# Tuning a minibinder against a cupin domain protein

The target, a cupin domain-containing protein from Alphaproteobacteria: MTVRRIVAANRDGRSTVISDDTGLSNAFAHVPGFDPVLVWQTHTAHGIHPATSPVTGQSVVPSIGGTSMFVVTFPPDSVMTAPEFNPQAAGAEYGERLPGLAELFEAENPGMHTSHTVDYDIVIDGELWCELDDGEVHLKVGDVLIQHGTRHAWRNRGDKPATVMFVLLGIPPG

The starting 76-residue minibinder: MTPEERYIARAMRAYRAARALMELVQEARRRGDLGLAERYRRQIKRIIDEMPLSNGTVGSLILMFLPHVLYMVDSE

Here is the predicted structure of the unmutated complex.
């Protein structure tokens, strides 16, 4: 699934569309069907003026007081055990395409990660499961999960892709 | 070969062995030989448990996929 992103901002004191971009994608070559699109970020240093798109190569995890918005398509879990799957190439691709987030994934527990964020997660297509330390949650289209810095993994146990919108809010320590 | 390169090679060998065992688990289950399937599953678990942790980012990312093999076996 590709993303159309329309950004409105103030230009000379008037509300205006400042960009309209279609076909946004971050499709992995070595994890077929995985497409984690970082749609937008905000930073407290910029105040109300978000006049630029997310910067390639910077962390996708938000700074304190900032936000990161994603639209992510997850392929079925079986993709990562297919005969042609190359863990070394896929691992390198995670580091290249998801800097900051890739470093948070646990080596011993597949897909498990924790960020110091509050996350708003909304399923927009398909279905999947969020595995927590204590059980799991099955999510279908329209379901909303709110996460307060929770250790979790996303599981797609079906045979179809699932798409989730995430908004990660950077939270001050303490 | 550097320590990191040696670790990566070991991790890739472990993944390939675990995946081959996963296919044997699936074949044994298809034949109804659940005892054999469980013996292969335990071998997968042993491969995972014996793999040392990496301090390198690349090694850690590769290891993300090794225990996924057992997850797939246990999800069937």
């Amino acid at each position: 699934m590709t993303v159309r992103r329309i950004v409105a901002a103030n230009r000379d004191g008037r509300s205006t569309v400042i960009s309209d971009d279609t076909g946004l994608s971050n499709a992995f070559a070595h994890v077929p069907g995985f497409d984690p699109v970082l749609v937008w970020q905000t930073h407290t240093a910029h105040g109300i003026h978000p006049a630029t798109s997310p910067v390639t190569g910077q962390s996708v995890v938000p700074s304190i007081g900032g936000t990161s918005m994603f639209v992510v398509t997850f392929p079925p879990d079986s993709v990562m055990t297919a005969p042609e799957f190359n863990p070394q190439a896929a691992g390198a691709e995670y580091g290249e395409r998801l800097p900051g987030l890739a470093e948070l994934f646990e080596a011993e527990n597949p897909g498990m990660h924790t960020s110091h964020t509050v996350d708003y997660d909304i399923v927009i297509d398909g279905e999947l499961w969020c595995e927590l330390d204590d059980g799991e949650v099955h999510l279908k289209v329209g379901d909303v999960l709110i996460q307060h810095g929770t250790r979790h993994a996303w599981r797609n146990r079906g045979d179809k892709p699932a798409t989730v919108m995430f908004v990660l809010l950077g939270i001050p320590p303490g | 070969m550097t320590p990191e390169e040696r670790y990566i090679a070991r991790a890739m060998r472990a993944y390939r062995a675990a995946r081959a065992l996963m296919e044997l688990v699936q074949e044994a289950r298809r034949r109804g030989d659940l005892g054999l399937a469980e013996r292969y599953r335990r071998q997968i678990k042993r491969i995972i448990d014996e793999m040392p942790l990496s301090n390198g980012t690349v090694g850690s990312l590769i290891l993300m996929f090794l225990p996924h093999v057992l997850y797939m076996v246990d999800s069937e």

The site spans short helices and loops from the target's Asp77 to Gly111, together with nearby Glu131, Arg155 and Arg157. The binder meets it mainly through helices 1 and 3. All structures and binding effects described here are computed, and none comes from a laboratory test. Each candidate carries one binder mutation and is compared with the baseline, the best design up to that point.

## Helix 2 and the face of helix 3

R42A, in helix 2, is computed to be neutral. Neither arginine nor alanine keeps a stable contact with the target, which probably explains the indifference. The baseline keeps Arg42.

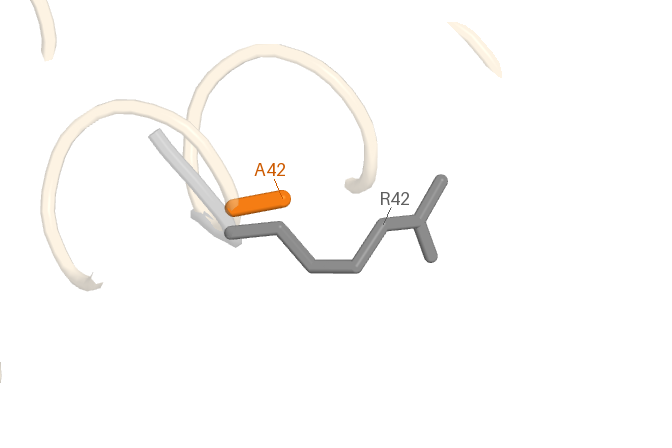
R42A, with no target residue near enough to draw; close-ups show the old side chain in gray, the new one in orange and target residues in blue. These views use one predicted model apiece and draw its polar contacts as dashes; only those that persist from model to model count as bonds in the text.

In helix 3, Y71E is computed to be strongly unfavorable. The binder's Tyr71 hydrogen-bonds to the target's Asp77 and Arg157 and rests against Asp77 and Arg155. Glutamate forms a salt bridge with Arg157, but it also brings negative charge close to the target's Asp77 and Glu131. The binder's Pro67, His68 and Met72 lose contacts as well. Repulsion and lost packing plausibly outweigh the salt bridge, and Tyr71 stays.

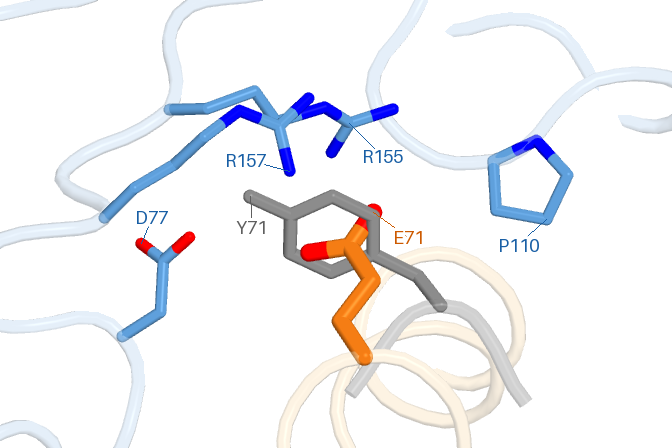
Y71E beside the target's Asp77, Pro110, Arg155 and Arg157.

L63V, also in helix 3, is computed to be favorable and becomes the baseline. Leucine lies against the target's Ala107, whereas the shorter valine only grazes it, and the binder's Thr57 gains a contact with the target's Glu103. Less bulk may let the helix settle differently, though the contacts do not clearly explain the gain.

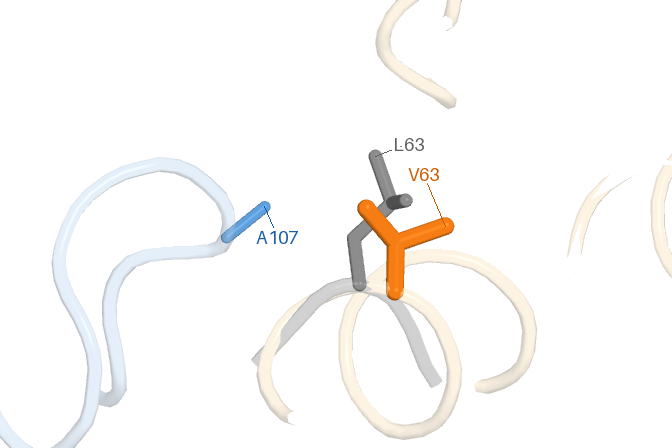
L63V beside the target's Ala107.

The next candidate, F65Y, is computed to make little difference. The binder's Phe65 sits in a largely nonpolar pocket formed by the target's Met80, Phe85, Pro87, Ala90 and Tyr94. Tyrosine keeps this packing except against Tyr94, and its hydroxyl gains no hydrogen bond. The pocket appears to accept either ring, and Phe65 is retained.

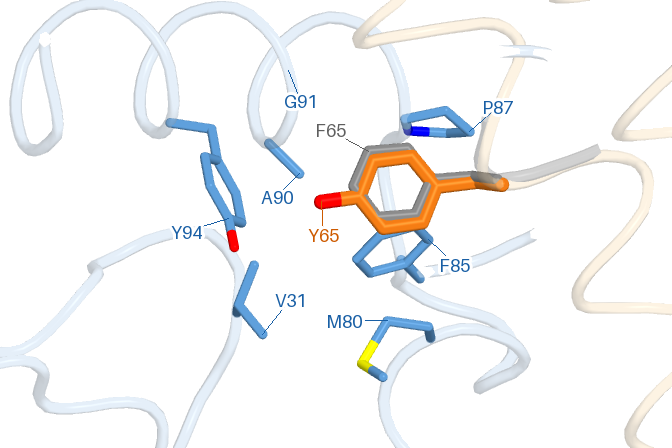
F65Y among the target's Val31, Met80, Phe85, Pro87, Ala90, Gly91 and Tyr94.

## Helix 1 along the target's Met80 to Gln88

I8L is computed to be unfavorable. The binder's Ile8 leans on the target's Gln88, while leucine hardly reaches it. The two side chains are the same size, so isoleucine's branch near the backbone probably puts its bulk in a more useful place. Ile8 remains.

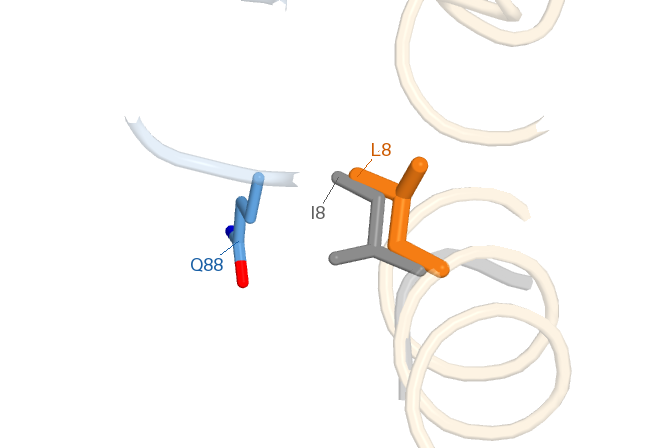
I8L beside the target's Gln88.

For Y15I, the computed effect is strongly unfavorable. The binder's Tyr15 hydrogen-bonds to the backbone of the target's Met80 and lays its ring against Phe85 and Pro87. With isoleucine, no reliable binding arrangement emerges, so its contacts cannot be read. Tyr15 looks like an anchor and is kept, although this mutation cannot separate the value of the ring from that of the hydroxyl.

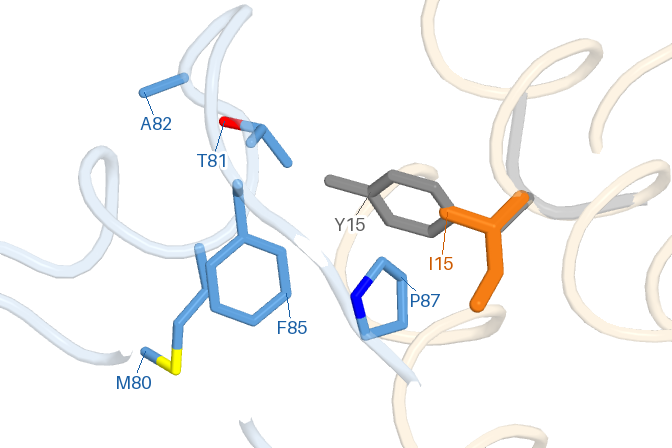
Y15I, overlaid on the baseline's pose, with the target's Met80, Thr81, Ala82, Phe85 and Pro87.

M12G is computed to be unfavorable. The binder's Met12 covers the target's Pro87 and Gln88, whereas glycine leaves only a faint contact with Gln88. Lost packing is the likely cause, and glycine also tends to destabilize helices. The baseline is unchanged.

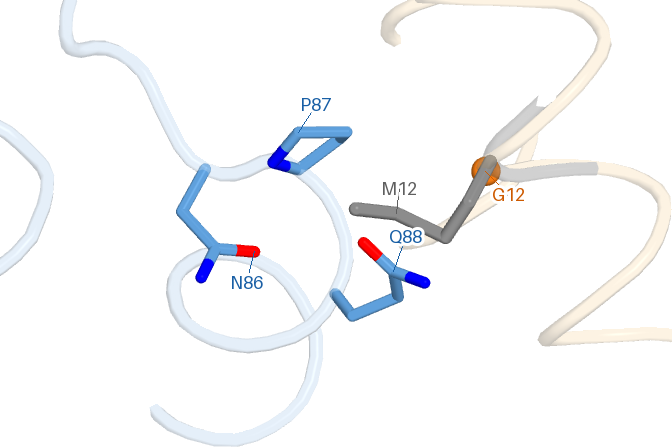
M12G near the target's Asn86, Pro87 and Gln88.

At the same position, M12Q is also computed to be unfavorable. Glutamine sits against the target's Gln88 and hydrogen-bonds to both its backbone and its side chain, but gives up Pro87. Both substitutions lose that proline, suggesting that nonpolar coverage matters more here than exposed hydrogen bonds, which must compete with water. Met12 stays.

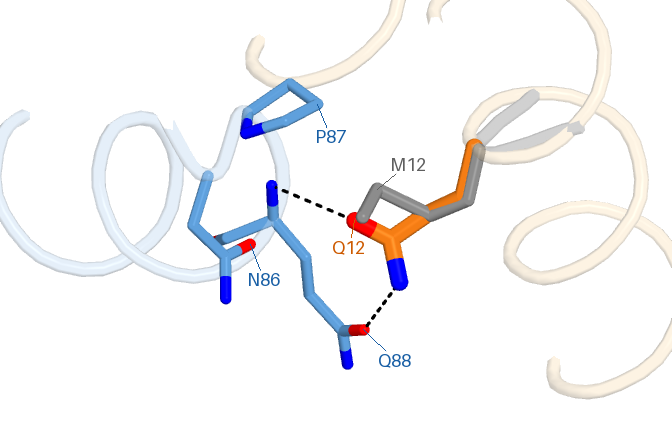
M12Q near the target's Asn86, Pro87 and Gln88.

## Helix 3 beside the target's charged residues

Y71F is computed to be strongly unfavorable. Phenylalanine still lies against the target's Arg155, but loses the hydrogen bonds to Asp77 and Arg157 and the packing on Asp77. The binder's Pro67 also slips off the target's Glu108, and His68 loses its bond to the Asp77 backbone. Taken with Y71E, this suggests the position needs an uncharged group that can hydrogen-bond amid opposite charges. Tyr71 is retained.

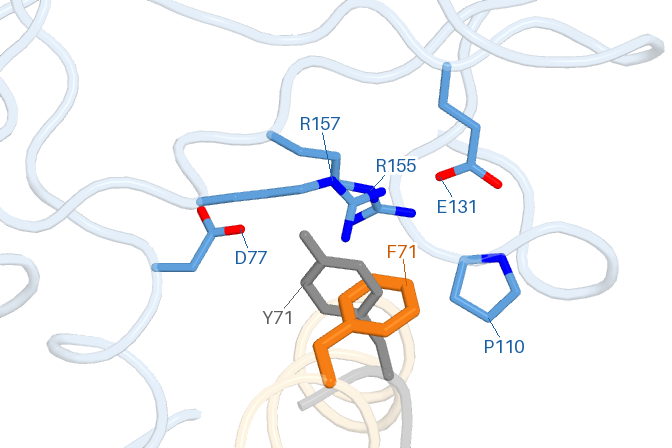
Y71F among the target's Asp77, Pro110, Glu131, Arg155 and Arg157.

One helical turn away, P67H is computed to be favorable. Like the proline, histidine packs against the target's Glu108 and Pro110, and it adds a hydrogen bond to the Glu108 backbone. Elsewhere, the binder's Met64 gains the target's Pro110 and Arg19 gains Ala82, while Leu53, Thr57 and Leu61 lose their contacts with Glu108, Glu103 and Ala102, respectively. The new bond may drive the gain, perhaps helped by removing a proline from the helix. The baseline now carries L63V+P67H.

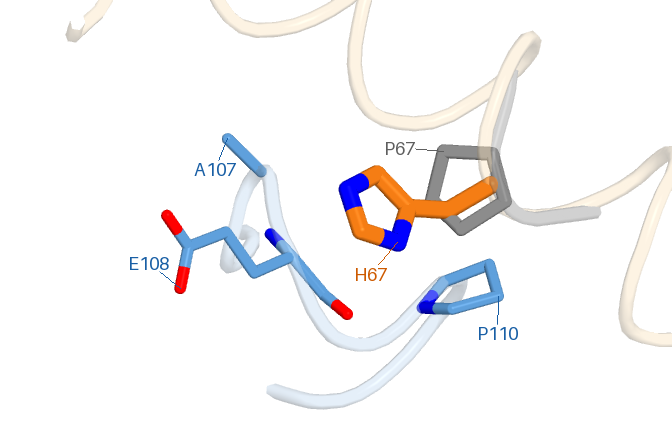
P67H beside the target's Ala107, Glu108 and Pro110.

## The flank of helix 1, and helix 2

R19E, in helix 1, is computed to be unfavorable. The binder's Arg19 hydrogen-bonds to the backbone of the target's Thr81 and Ala82 and lies along these residues and Pro83. Glutamate merely brushes Thr81. It is shorter and cannot donate hydrogen bonds to backbone carbonyls, which likely accounts for the loss. Arg19 is kept.

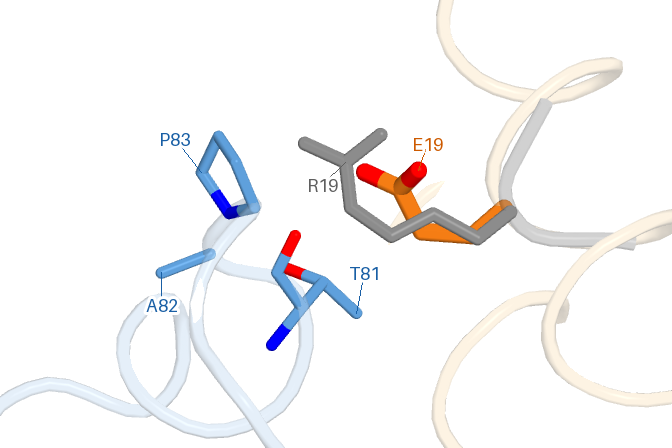
R19E beside the target's Thr81, Ala82 and Pro83.

In helix 2, the computed effect of E50A is negligible. As at position 42, neither the old nor the new side chain engages the target consistently, so there seems little to gain or lose. Glu50 remains.

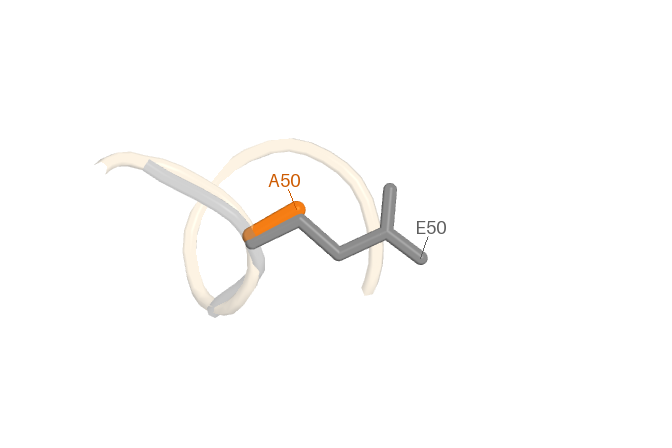
E50A, with no target residue near enough to draw.

## Helix 3 from the target's Ala107 loop to the pocket

S60A is computed to be neutral. Serine and alanine both only skim the target's Ala107, so the hydroxyl appears dispensable. The binder's Arg19 loses its packing on the target's Thr81 without evident cost. The baseline keeps Ser60.

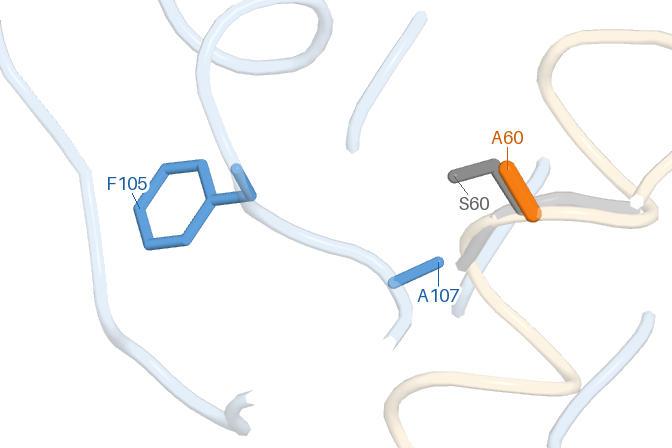
S60A near the target's Phe105 and Ala107.

With M64P, the change is computed to be strongly unfavorable. In the baseline, the binder's Met64 contacts the target's Phe105, Ala107 and Pro110 and shares a backbone-to-backbone hydrogen bond with Ala107. Proline retains only the packing on Ala107. Its short ring, missing backbone NH and tendency to distort helices could all contribute. Renewed contact between the binder's Tyr71 and the target's Asp77 does not compensate, and Met64 stays.

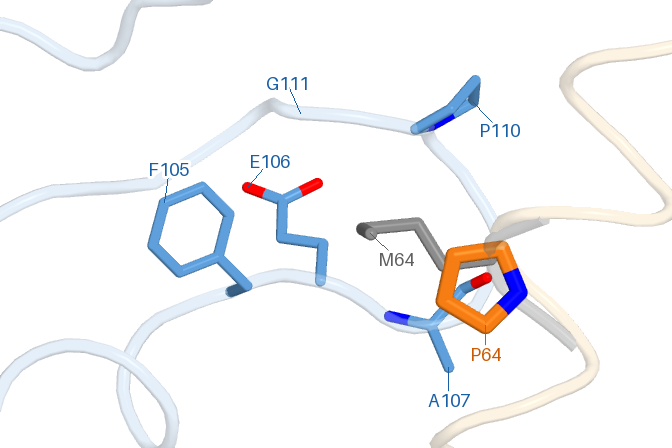
M64P beside the target's Phe105, Glu106, Ala107, Pro110 and Gly111.

F65K is computed to be strongly unfavorable. Phenylalanine fills the pocket around the target's Met80, Phe85 and Tyr94, whereas the lysine candidate yields no dependable model of the complex. Since tyrosine is tolerated, the likely problem is trading an aromatic ring for a charge that is costly to bury. Phe65 is retained.

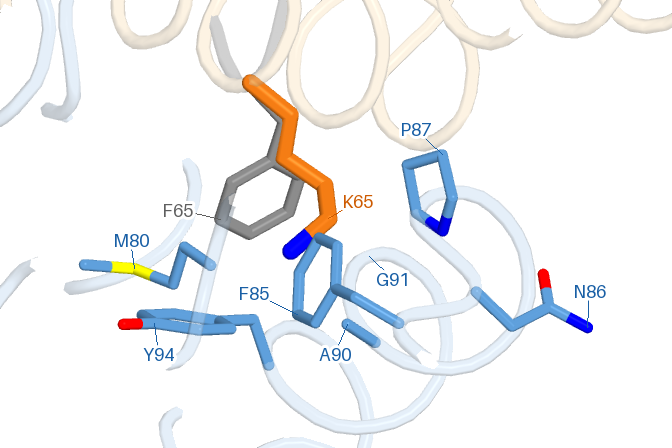
F65K, overlaid on the baseline's pose, with the target's Met80, Phe85, Asn86, Pro87, Ala90, Gly91 and Tyr94.

## The interface as a whole

The best design is L63V+P67H, which is computed to improve on the start and has a confidently modelled interface.

Its sequence: MTPEERYIARAMRAYRAARALMELVQEARRRGDLGLAERYRRQIKRIIDEMPLSNGTVGSLIVMFLHHVLYMVDSE

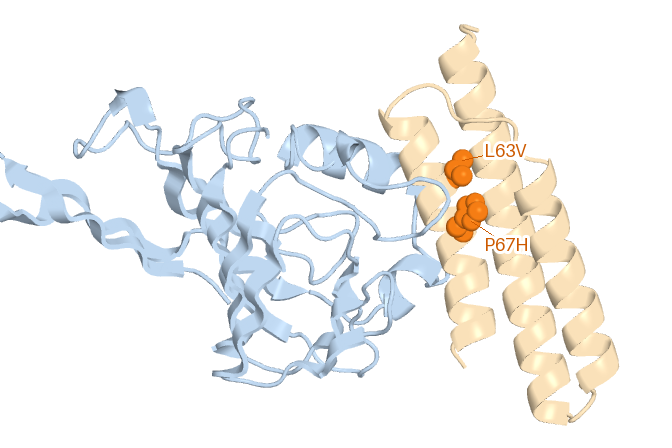
The final complex, with the target in pale blue, the binder in pale orange and side chains that differ from the start as orange spheres.

The predictions favor a binder built around aromatic anchors. Position 65 needs a ring, phenylalanine or tyrosine, for the target's nonpolar pocket. Tyr15 covers the target's Phe85 and Pro87 while bonding to the Met80 backbone, and Tyr71 lies against the target's Arg155 while bonding to Arg157.

Around these, the predictions favor binder residues that pack against the target or bond to its exposed backbone: Ile8 and Met12 over the Pro87–Gln88 patch, Arg19 at Thr81 and Ala82, the compact Val63 at Ala107, Met64 along the same loop, and His67 at Glu108. Binder positions 42, 50 and 60 tolerate alanine without predicted gain.

The changes to avoid, by these predictions, are glutamate at 19 or 71, lysine at 65, proline at 64, removal of the Tyr71 hydroxyl, and substitutions that give up close packing at 8, 12 or 15, even in exchange for new hydrogen bonds.